Client: Which surface of the target does this antibody cover?

Consultant: It covers a stretch of strand near the N-terminus, the loop that follows, and a second loop farther along the chain. The target is a PC4 (transcriptional coactivator p15) C-terminal domain-containing protein from Clostridia. Every structure and binding outcome here comes from computation, with nothing measured.

Client: This is the target sequence: MVVKNGEITKTFGVISEGKWNKEVNLISWNGRKEQIDIRGWNDTHTECAKGVVLSLEEAKALRDILNGMEL

And this is the starting antibody, with its heavy and light variable domains: VH: QVQLQQPGTDLVKPGASVKLSCKASGYTFTDYKTHWVKQRPGQGLEWIGNIYPGDGDTNQNEKFKNKATLTVDKSSSTAYMHLSSLTSEDSAVYYCAIRNNETFYWGQGTTLTVSS VL: DIVMTQSQKFMSTSVGDRVSVTCKASQNVFNMVAWYQQKPGQSPKALIYSASKRKSGVPDRFTGSGSGTDFTLTISDVQSEDLTEYFCEQNFLGPVTFGGGTKLEIK

Predicted starting complex, target first:
């Protein structure tokens, strides 16, 4: 799926469904190497909200931080 | 506990309209889209559309854009689906549902019978 | 719209068997597939999400597999209460679409 120079190449999961559906995906932006991406999408994956792009190492660090949180 | 309370049955005449209700509890109503799904006997499930109660924004299956109108009443945490110009093809069970990050959570459904 | 096809409307099985229900998407839906069980007169009950993740409280004899376009729900050690209907759902590209269902019957 291609949106404004971004292509979803893999989906990992949905965090929540709301005004935007917050997802964790692997995305290639502007033809660049795919990276882990956290952002909201509309139901058709044709529009997205602002999000963050993570390297594998950043994703691992985030995992460790979240696992250490009192949730 | 997520609960979506729907009336069990409704009987209407062809050409009339009906407003089906879905009373939500056990979650923050305005944070989740409310979905509507039609199930005819032996014909499976068809997604009708959803509405975001926070601002009333809707997404509808093109097939149902002239049949169903989705609204909400935030003060009563109730979603509504208005079905117009009823025919026998509209006889079905209608579910409301919410979806978290995993799957739909379904109401018990309203069985609508359109009969002359 | 993405068509979800369950090619077997009915499947015969026996208690204790292993049975696989299949679902095919008309185009790539990645892993955004769920499986539901529906008993007569009841609303659907979720079993599997993200193609292979089991919902809390669902017995481990239910497993999901697949990605892309081909998906399978496998029931090992079939129990009498499992002899009912199963359908898949894709939620990658709206509108949400469902398979036509597969009813498991006693052999």
């Amino acid at each position: 799926m291609v949106v404004k120079n971004g292509e979803i190449t893999k989906t990992f999961g949905v965090i929540s469904e709301g005004k935007w559906n917050k997802e964790v995906n692997l995305i290639s932006w502007n033809g660049r190497k795919e990276q882990i991406d956290i952002r909201g999408w509309n139901d058709t994956h044709t529009e997205c909200a602002k999000g963050v792009v993570l390297s594998l190492e950043e994703a691992k660090a985030l995992r460790d931080i979240l696992n250490g949180m009192e949730l | 506990q997520v609960q979506l309370q729907q009336p069990g049955t409704d009987l209407v005449k062809p050409g009339a309209s009906v407003k089906l209700s879905c009373k939500a509890s056990g979650y923050t109503f305005t944070d989740y889209k409310t979905h509507w799904v039609k199930q005819r006997p032996g014909q499976g499930l068809e997604w009708i559309g959803n509405i975001y109660p926070g601002d009333g924004d809707t997404n509808q299956n093109e097939k149902f854009k002239n049949k169903a109108t989705l609204t909400v009443d935030k003060s009563s945490s109730t979603a509504y689906m208005h079905l117009s110009s009823l025919t026998s093809e509209d006889s079905a069970v209608y579910y409301c549902a919410i979806r978290n990050n995993e799957t739909f959570y379904w109401g018990q459904g309203t069985t609508l019978t359109v009969s002359s | 719209d993405i068509v979800m096809t369950q090619s077997q409307k009915f499947m015969s099985t026996s208690v204790g068997d292993r049975v696989s229900v299949t679902c095919k998407a008309s185009q790539n839906v990645f892993n955004m597939v769920a499986w539901y069980q529906q008993k007569p007169g009841q609303s659907p009950k979720a079993l599997i999400y993200s193609a292979s993740k089991r919902k809390s409280g669902v017995p481990d004899r239910f497993t999901g597999s697949g990605s892309g376009t081909d998906f399978t729900l496998t029931i090992s050690d079939v129990q009498s209460e499992d002899l009912t209907e199963y359908f898949c759902e894709q939620n990658f590209l709206g509108p949400v679409t469902f398979g036509g269902g597969t009813k498991l019957e006693i052999k």

Consultant: Numbering runs sequentially along each chain, without an antibody numbering scheme. The target presents Ile8 to Val14 and Glu17 on strand, Gly18 and Lys19 in the first loop, and Asp43, Thr44 and His45 in the second. I compare each design with the working design, meaning the best so far.

Client: What does light p.Phe30Asp/p.Phe92Tyr do? Phe30 lies against target Ile8 through Thr11, while Phe92 rests on target His45 and hydrogen bonds to it through its backbone.

Consultant: The pair is predicted to weaken binding greatly. No reliable pose emerges, so the new contacts are unknown. Replacing a broad aromatic face with a small charged group probably costs packing along the strand, but this design cannot separate the edits.

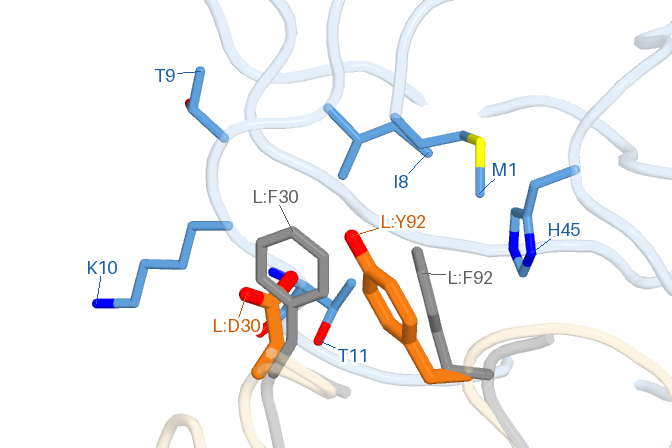
Light p.Phe30Asp/p.Phe92Tyr is overlaid on the earlier pose near target Ile8 to Thr11 and His45, with old side chains gray, new ones orange and target residues blue. These views use one predicted model apiece and draw its polar contacts as dashes; the text counts only contacts that most of the models share.

Client: And heavy p.Tyr52Leu? That tyrosine in CDR-H2 sits against target Gly18 and Lys19.

Consultant: Predicted binding weakens, and the complex cannot be placed with confidence. Glycine leaves the loop backbone exposed, and a flat ring may cover it better than branched leucine can.

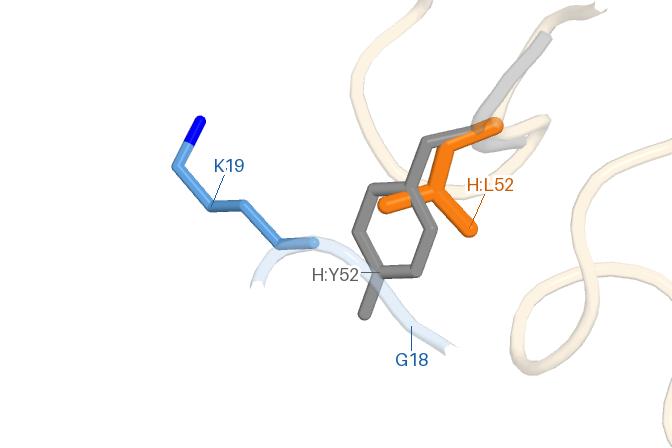
Heavy p.Tyr52Leu is shown beside target Gly18 and Lys19.

Client: How about light p.Leu93Phe, where the CDR-L3 leucine touches target Thr44?

Consultant: It is predicted to leave binding about unchanged. Phe93 finds no consistent contact, while light Met32 picks up target Val14 and light Phe92 picks up target Ile8. Those gains may offset the loss. Leucine stays.

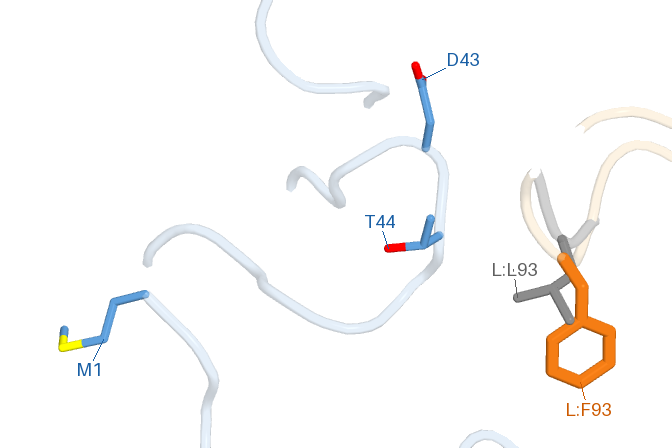
Light p.Leu93Phe appears with target Met1, Asp43 and Thr44.

Client: Heavy Asn59, in CDR-H2, only grazes target Asp43. What happens with p.Asn59Leu?

Consultant: This edit is predicted to strengthen binding, and it joins the working design. Leu59 packs against Asp43. Elsewhere, the backbone of light Asn31 gains a hydrogen bond to target Thr11, and heavy Lys33 loses its packing on target Gly18. Leucine probably fills space at the edge of the Asp43 loop that asparagine leaves open.

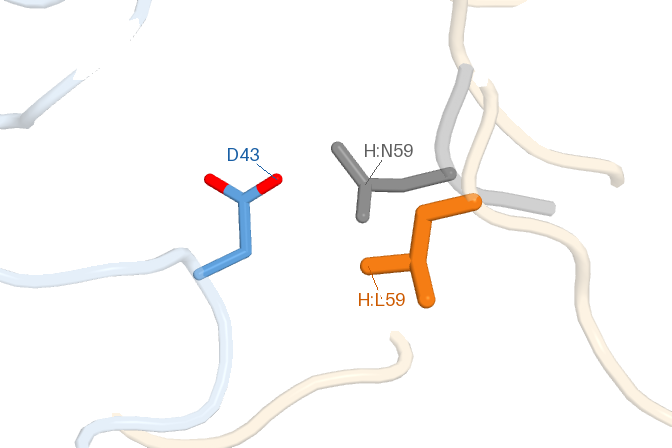
Heavy p.Asn59Leu is drawn next to target Asp43.

Client: What about heavy p.Tyr52Phe, again at the residue covering target Gly18 and Lys19?

Consultant: Binding is predicted to hold roughly steady. Phe52 keeps the same contacts, which, together with the leucine result, suggests that the ring matters and the hydroxyl adds little. The working design retains tyrosine.

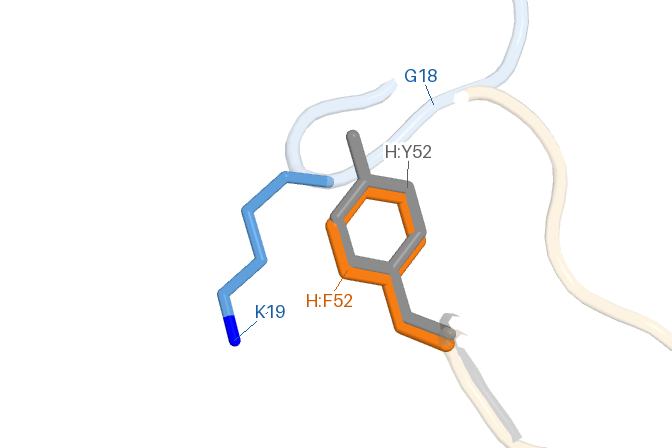
Heavy p.Tyr52Phe is seen against target Gly18 and Lys19.

Client: Consider light p.Asn31Tyr/p.Gly94Asn. Asn31 packs on target Thr11 and hydrogen bonds to its side chain and backbone. Gly94 makes a backbone-to-backbone hydrogen bond with target Asp43.

Consultant: A large weakening is predicted, with no dependable pose. Tyrosine cannot reproduce the compact bonding of an amide, and asparagine adds bulk where the backbones meet. Either could be responsible.

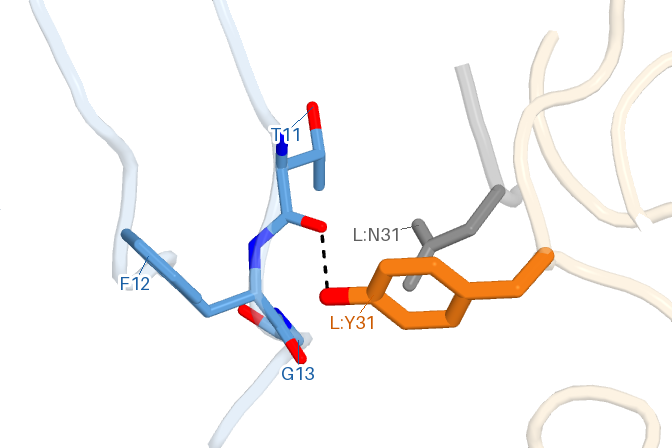
The light p.Asn31Tyr edit is shown near target Thr11, Phe12 and Gly13.

Client: How does heavy p.Tyr32Ile fare? This CDR-H1 tyrosine makes only glancing contact with target Glu17.

Consultant: It is predicted to strengthen binding, so Ile32 is carried forward alongside Leu59. Isoleucine hardly touches Glu17 either. However, heavy Glu102 now packs on target Val14 and hydrogen bonds to its backbone, taking over from heavy Asn101, while heavy Lys33 loses its bond to the Gly18 backbone. The benefit may come from CDR-H3 resettling, as the contacts of Ile32 itself don't explain it.

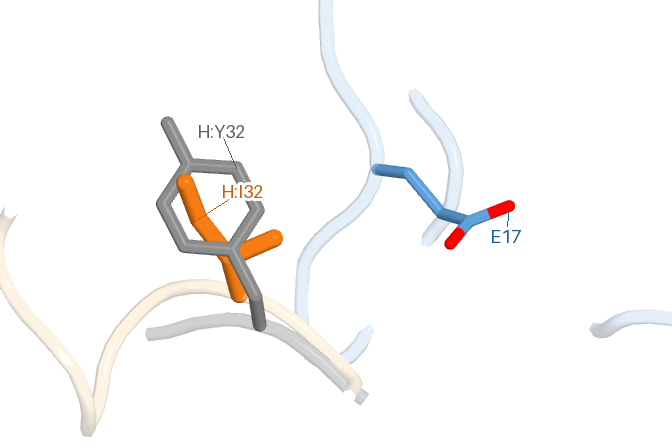
Heavy p.Tyr32Ile is pictured with target Glu17.

Client: Take heavy p.Asp57Pro/p.Arg99Gln. Asp57 forms a salt bridge with target Lys19, and Arg99 both packs on target Glu17 and pairs with its charge.

Consultant: Together they are predicted to weaken binding. Pro57 just brushes Lys19, and Gln99 rests on Glu17 without a salt bridge, although heavy Lys33 regains contact with target Gly18. Lost charge pairing is the likely cost, but I cannot divide it between the edits.

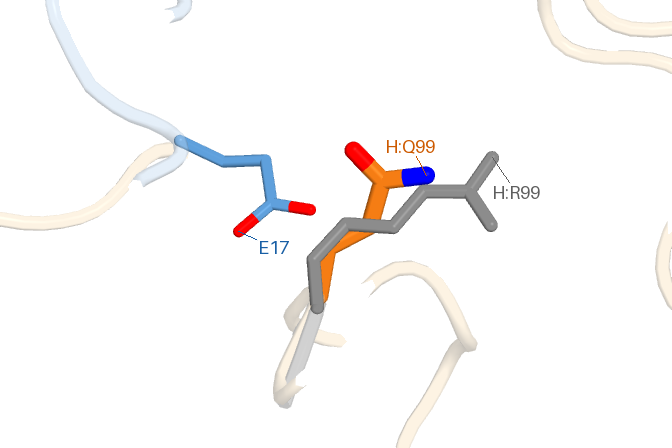
The heavy p.Arg99Gln edit is drawn beside target Glu17.

Client: Heavy Asp55 also forms a salt bridge with target Lys19. What comes of p.Asp55Gln?

Consultant: Predicted binding weakens sharply. Gln55 still touches Lys19 and hydrogen bonds to it. Heavy Lys33 gains packing on Lys19 and heavy Glu102 a backbone bond to target Glu17, while light Asn31 loses the bond from its backbone to target Thr11. A neutral amide apparently cannot replace the negative charge, even with Asp57 still present.

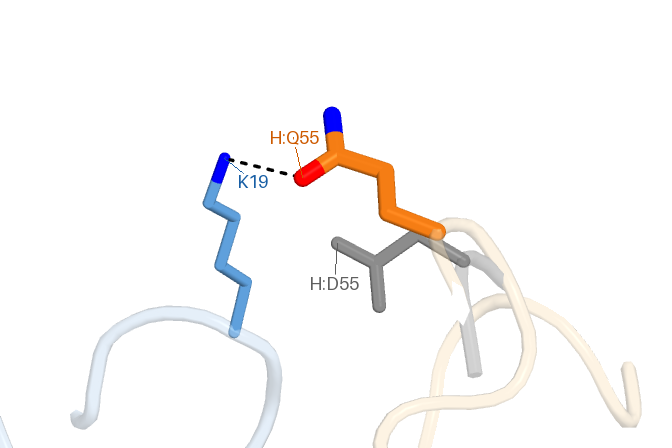
Heavy p.Asp55Gln appears next to target Lys19.

Client: What about light p.Gly94Asp, at the glycine whose backbone bonds to that of target Asp43?

Consultant: That is predicted to weaken binding severely, and no trustworthy pose results. Aspartate brings both bulk and a negative charge close to Asp43, so crowding and repulsion are both plausible.

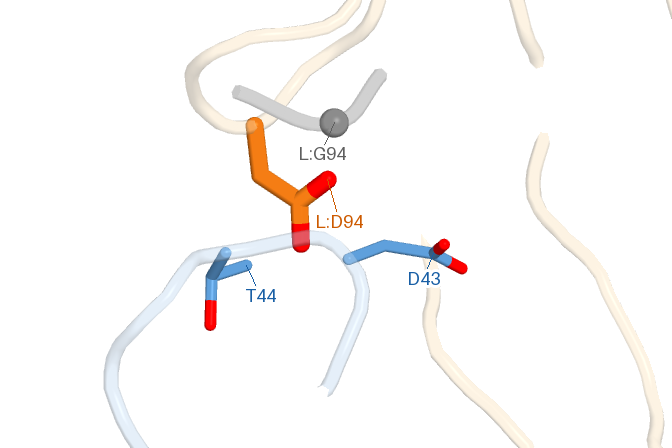
Light p.Gly94Asp is shown with target Asp43 and Thr44.

Client: And light p.Gly94Leu, an uncharged replacement at that same backbone contact?

Consultant: Here too the prediction is much weaker binding. Leu94 packs on target Asp43 and Thr44, but the backbone hydrogen bond is gone. Heavy Tyr52 also loses target Gly18, though heavy Lys33 gains contact with Lys19 and heavy Glu102 with Glu17. A side chain this large probably holds the backbones apart, whatever its charge.

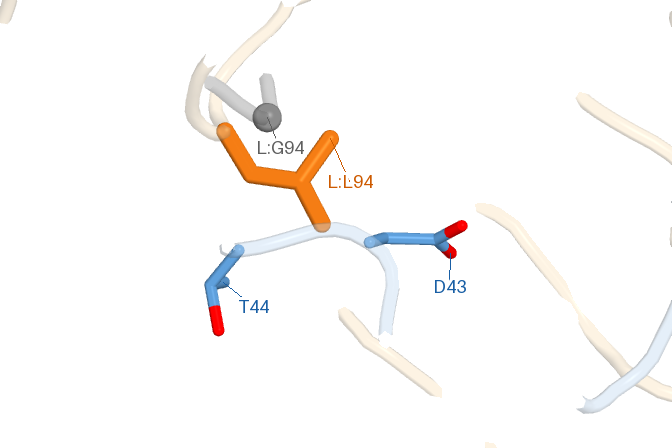
Light p.Gly94Leu is drawn against target Asp43 and Thr44.

Client: Heavy Lys33, in CDR-H1, forms a salt bridge with target Asp43. How does p.Lys33Met do?

Consultant: It is predicted to weaken binding substantially, leaving the pose uncertain. Methionine is similarly long but neutral, which points to the positive charge as the feature Asp43 needs.

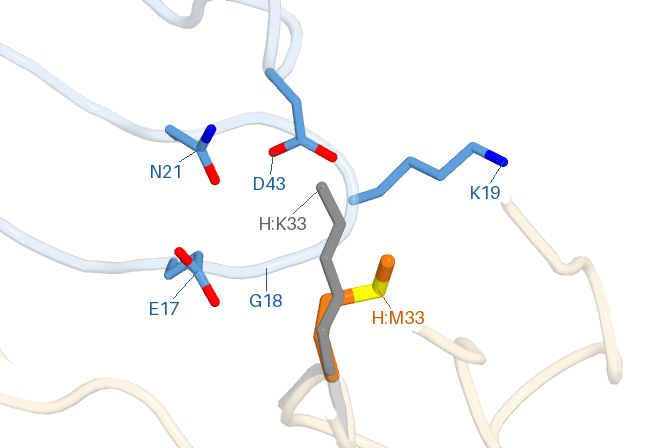
Heavy p.Lys33Met is overlaid on the earlier pose among target Glu17, Gly18, Lys19, Asn21 and Asp43.

Client: What of heavy p.Asn50Ser/p.Tyr52Lys? Asn50 hydrogen bonds to target Asp43, and Tyr52 covers target Gly18 and Lys19.

Consultant: Far weaker binding is predicted, without a convincing pose. Serine may be too short to reach Asp43, while lysine removes the ring and puts a positive charge beside Lys19. Their separate shares are unknown.

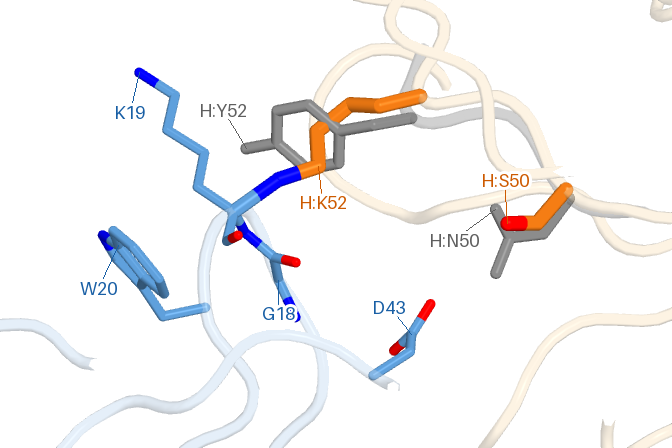
Heavy p.Asn50Ser/p.Tyr52Lys is seen with target Gly18, Lys19, Trp20 and Asp43.

Client: How about light p.Phe92Tyr/p.Gly94Ala? In the working design, Phe92 touches target Met1 and His45, with its backbone bonded to His45, and Gly94 bonds to the target Asp43 backbone.

Consultant: This pair is predicted to strengthen binding, and both edits enter the working design. Tyr92 keeps both kinds of contact with His45 but lets go of Met1. Ala94 preserves the backbone bond and adds packing on Asp43. A methyl group seems to fit where larger side chains do not, although neither edit can take the credit alone. Since tyrosine is tolerated here, Asp30 becomes the likelier cause of the weakening predicted for p.Phe30Asp/p.Phe92Tyr.

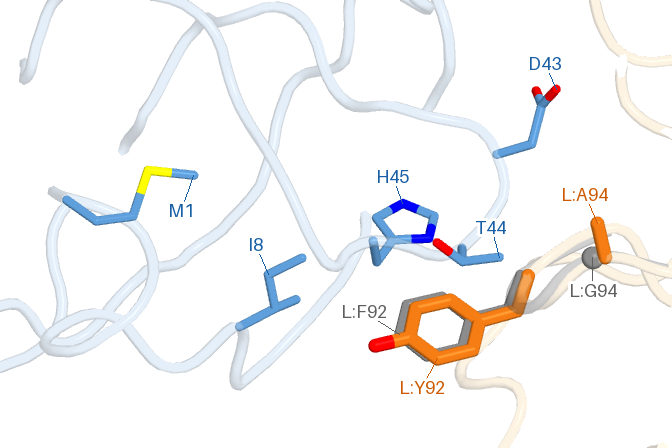
Light p.Phe92Tyr/p.Gly94Ala is shown with target Met1, Ile8, Asp43, Thr44 and His45.

Client: What happens with light p.Tyr92Gly/p.Leu93Pro? Tyr92 rests on target His45 and bonds to it through its backbone, and Leu93 contacts target Thr44.

Consultant: Binding is predicted to weaken markedly. Both new residues merely skim the Asp43 loop. Light Met32 loses His45 and light Asn31 loses the bond from its backbone to target Thr11, while light Phe30 picks up target Met1. Removing the ring and adding proline probably strips away packing and reshapes CDR-L3, in proportions I cannot tell.

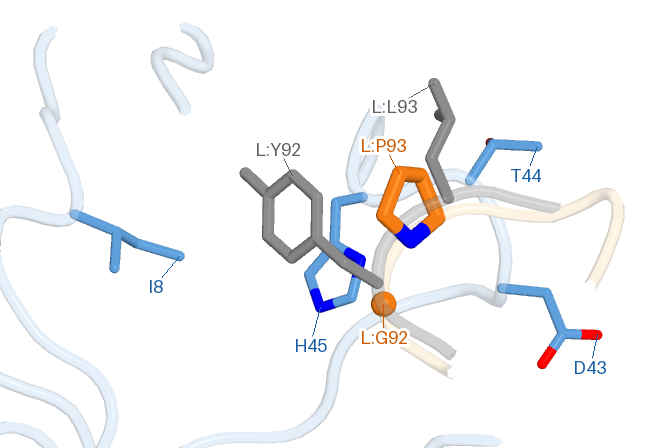
Light p.Tyr92Gly/p.Leu93Pro appears near target Ile8, Asp43, Thr44 and His45.

Client: Heavy Glu102 lies against target Gly13 and Val14 and hydrogen bonds to the Val14 backbone. What does p.Glu102Gln do?

Consultant: Little change in binding is predicted. Gln102 scarcely reaches those residues, but heavy Lys33 gains hydrogen bonds to the target Glu17 backbone and to Asn21, and light Tyr92 touches target Met1. The interface appears able to compensate. Glutamate stays in the working design.

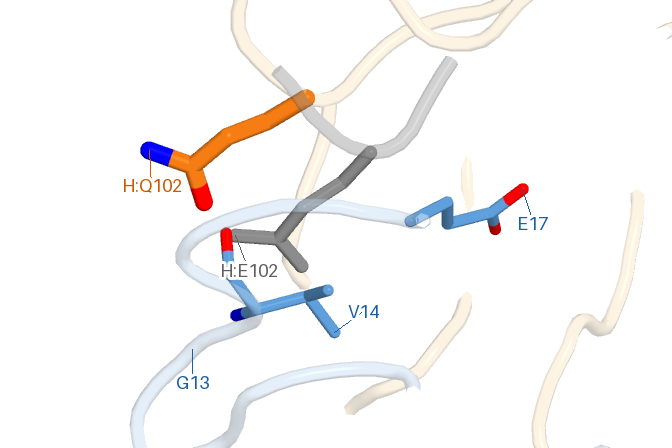
Heavy p.Glu102Gln is drawn with target Gly13, Val14 and Glu17.

Client: And heavy p.Asn50Thr/light p.Met32Leu? Asn50 hydrogen bonds to target Asp43, and Met32 touches target Thr11 and His45.

Consultant: The combination is predicted to weaken binding greatly. Thr50 makes only faint contact with Asp43, Leu32 keeps Thr11 but loses His45, and light Asn31 loses the bond from its backbone to Thr11. Both replacements are shorter and branched, so they may lack the reach, though neither is tested alone.

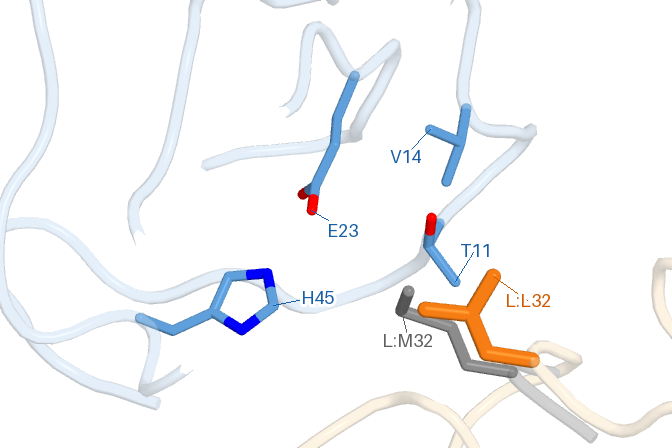
The light p.Met32Leu edit is pictured among target Thr11, Val14, Glu23 and His45.

Client: Which design comes out best overall?

Consultant: It is the one carrying heavy p.Tyr32Ile/p.Asn59Leu and light p.Phe92Tyr/p.Gly94Ala. It is predicted to bind much more strongly than the starting antibody, with a confidently modelled interface. Its sequence is: VH: QVQLQQPGTDLVKPGASVKLSCKASGYTFTDIKTHWVKQRPGQGLEWIGNIYPGDGDTLQNEKFKNKATLTVDKSSSTAYMHLSSLTSEDSAVYYCAIRNNETFYWGQGTTLTVSS VL: DIVMTQSQKFMSTSVGDRVSVTCKASQNVFNMVAWYQQKPGQSPKALIYSASKRKSGVPDRFTGSGSGTDFTLTISDVQSEDLTEYFCEQNYLAPVTFGGGTKLEIK

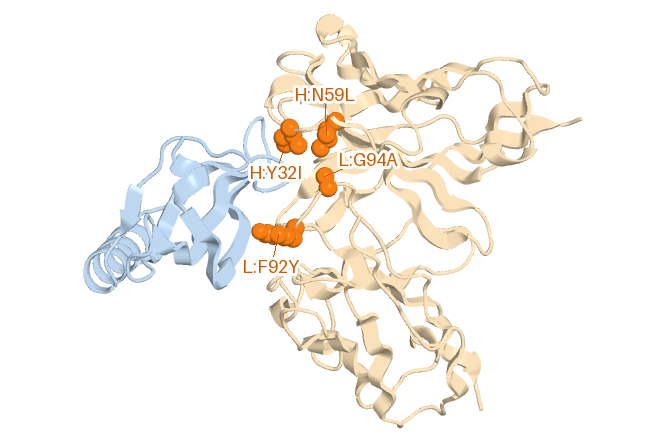
The whole final complex shows the target in pale blue and the antibody in pale orange, with side chains that differ from the start as orange spheres.

Client: So what does this target want from a binder?

Consultant: The predictions favor matched charges on the heavy chain: Lys33 for target Asp43, Asp55 and Asp57 for target Lys19, and Arg99 for target Glu17. The evidence is clearest for Lys33 and Asp55, which are each changed alone. They also favor an aromatic ring at heavy 52 over target Gly18 and Lys19, leucine at heavy 59 against Asp43, and isoleucine over tyrosine at heavy 32, probably for an indirect reason.

Paired edits suggest keeping heavy Asn50 for its bond to Asp43, light Phe30 and Asn31 along the strand around target Thr11, light Met32 between Thr11 and His45, and a ring at light 92 against His45. Light 94 should be tiny, alanine or glycine, so that its backbone can meet that of Asp43. Light 93 accepts phenylalanine and heavy 102 accepts glutamine, with no predicted gain.

The changes to avoid are neutralizing the salt bridges, removing the aromatic rings that cover the target, shortening side chains that must reach it, and putting anything larger than alanine at light 94.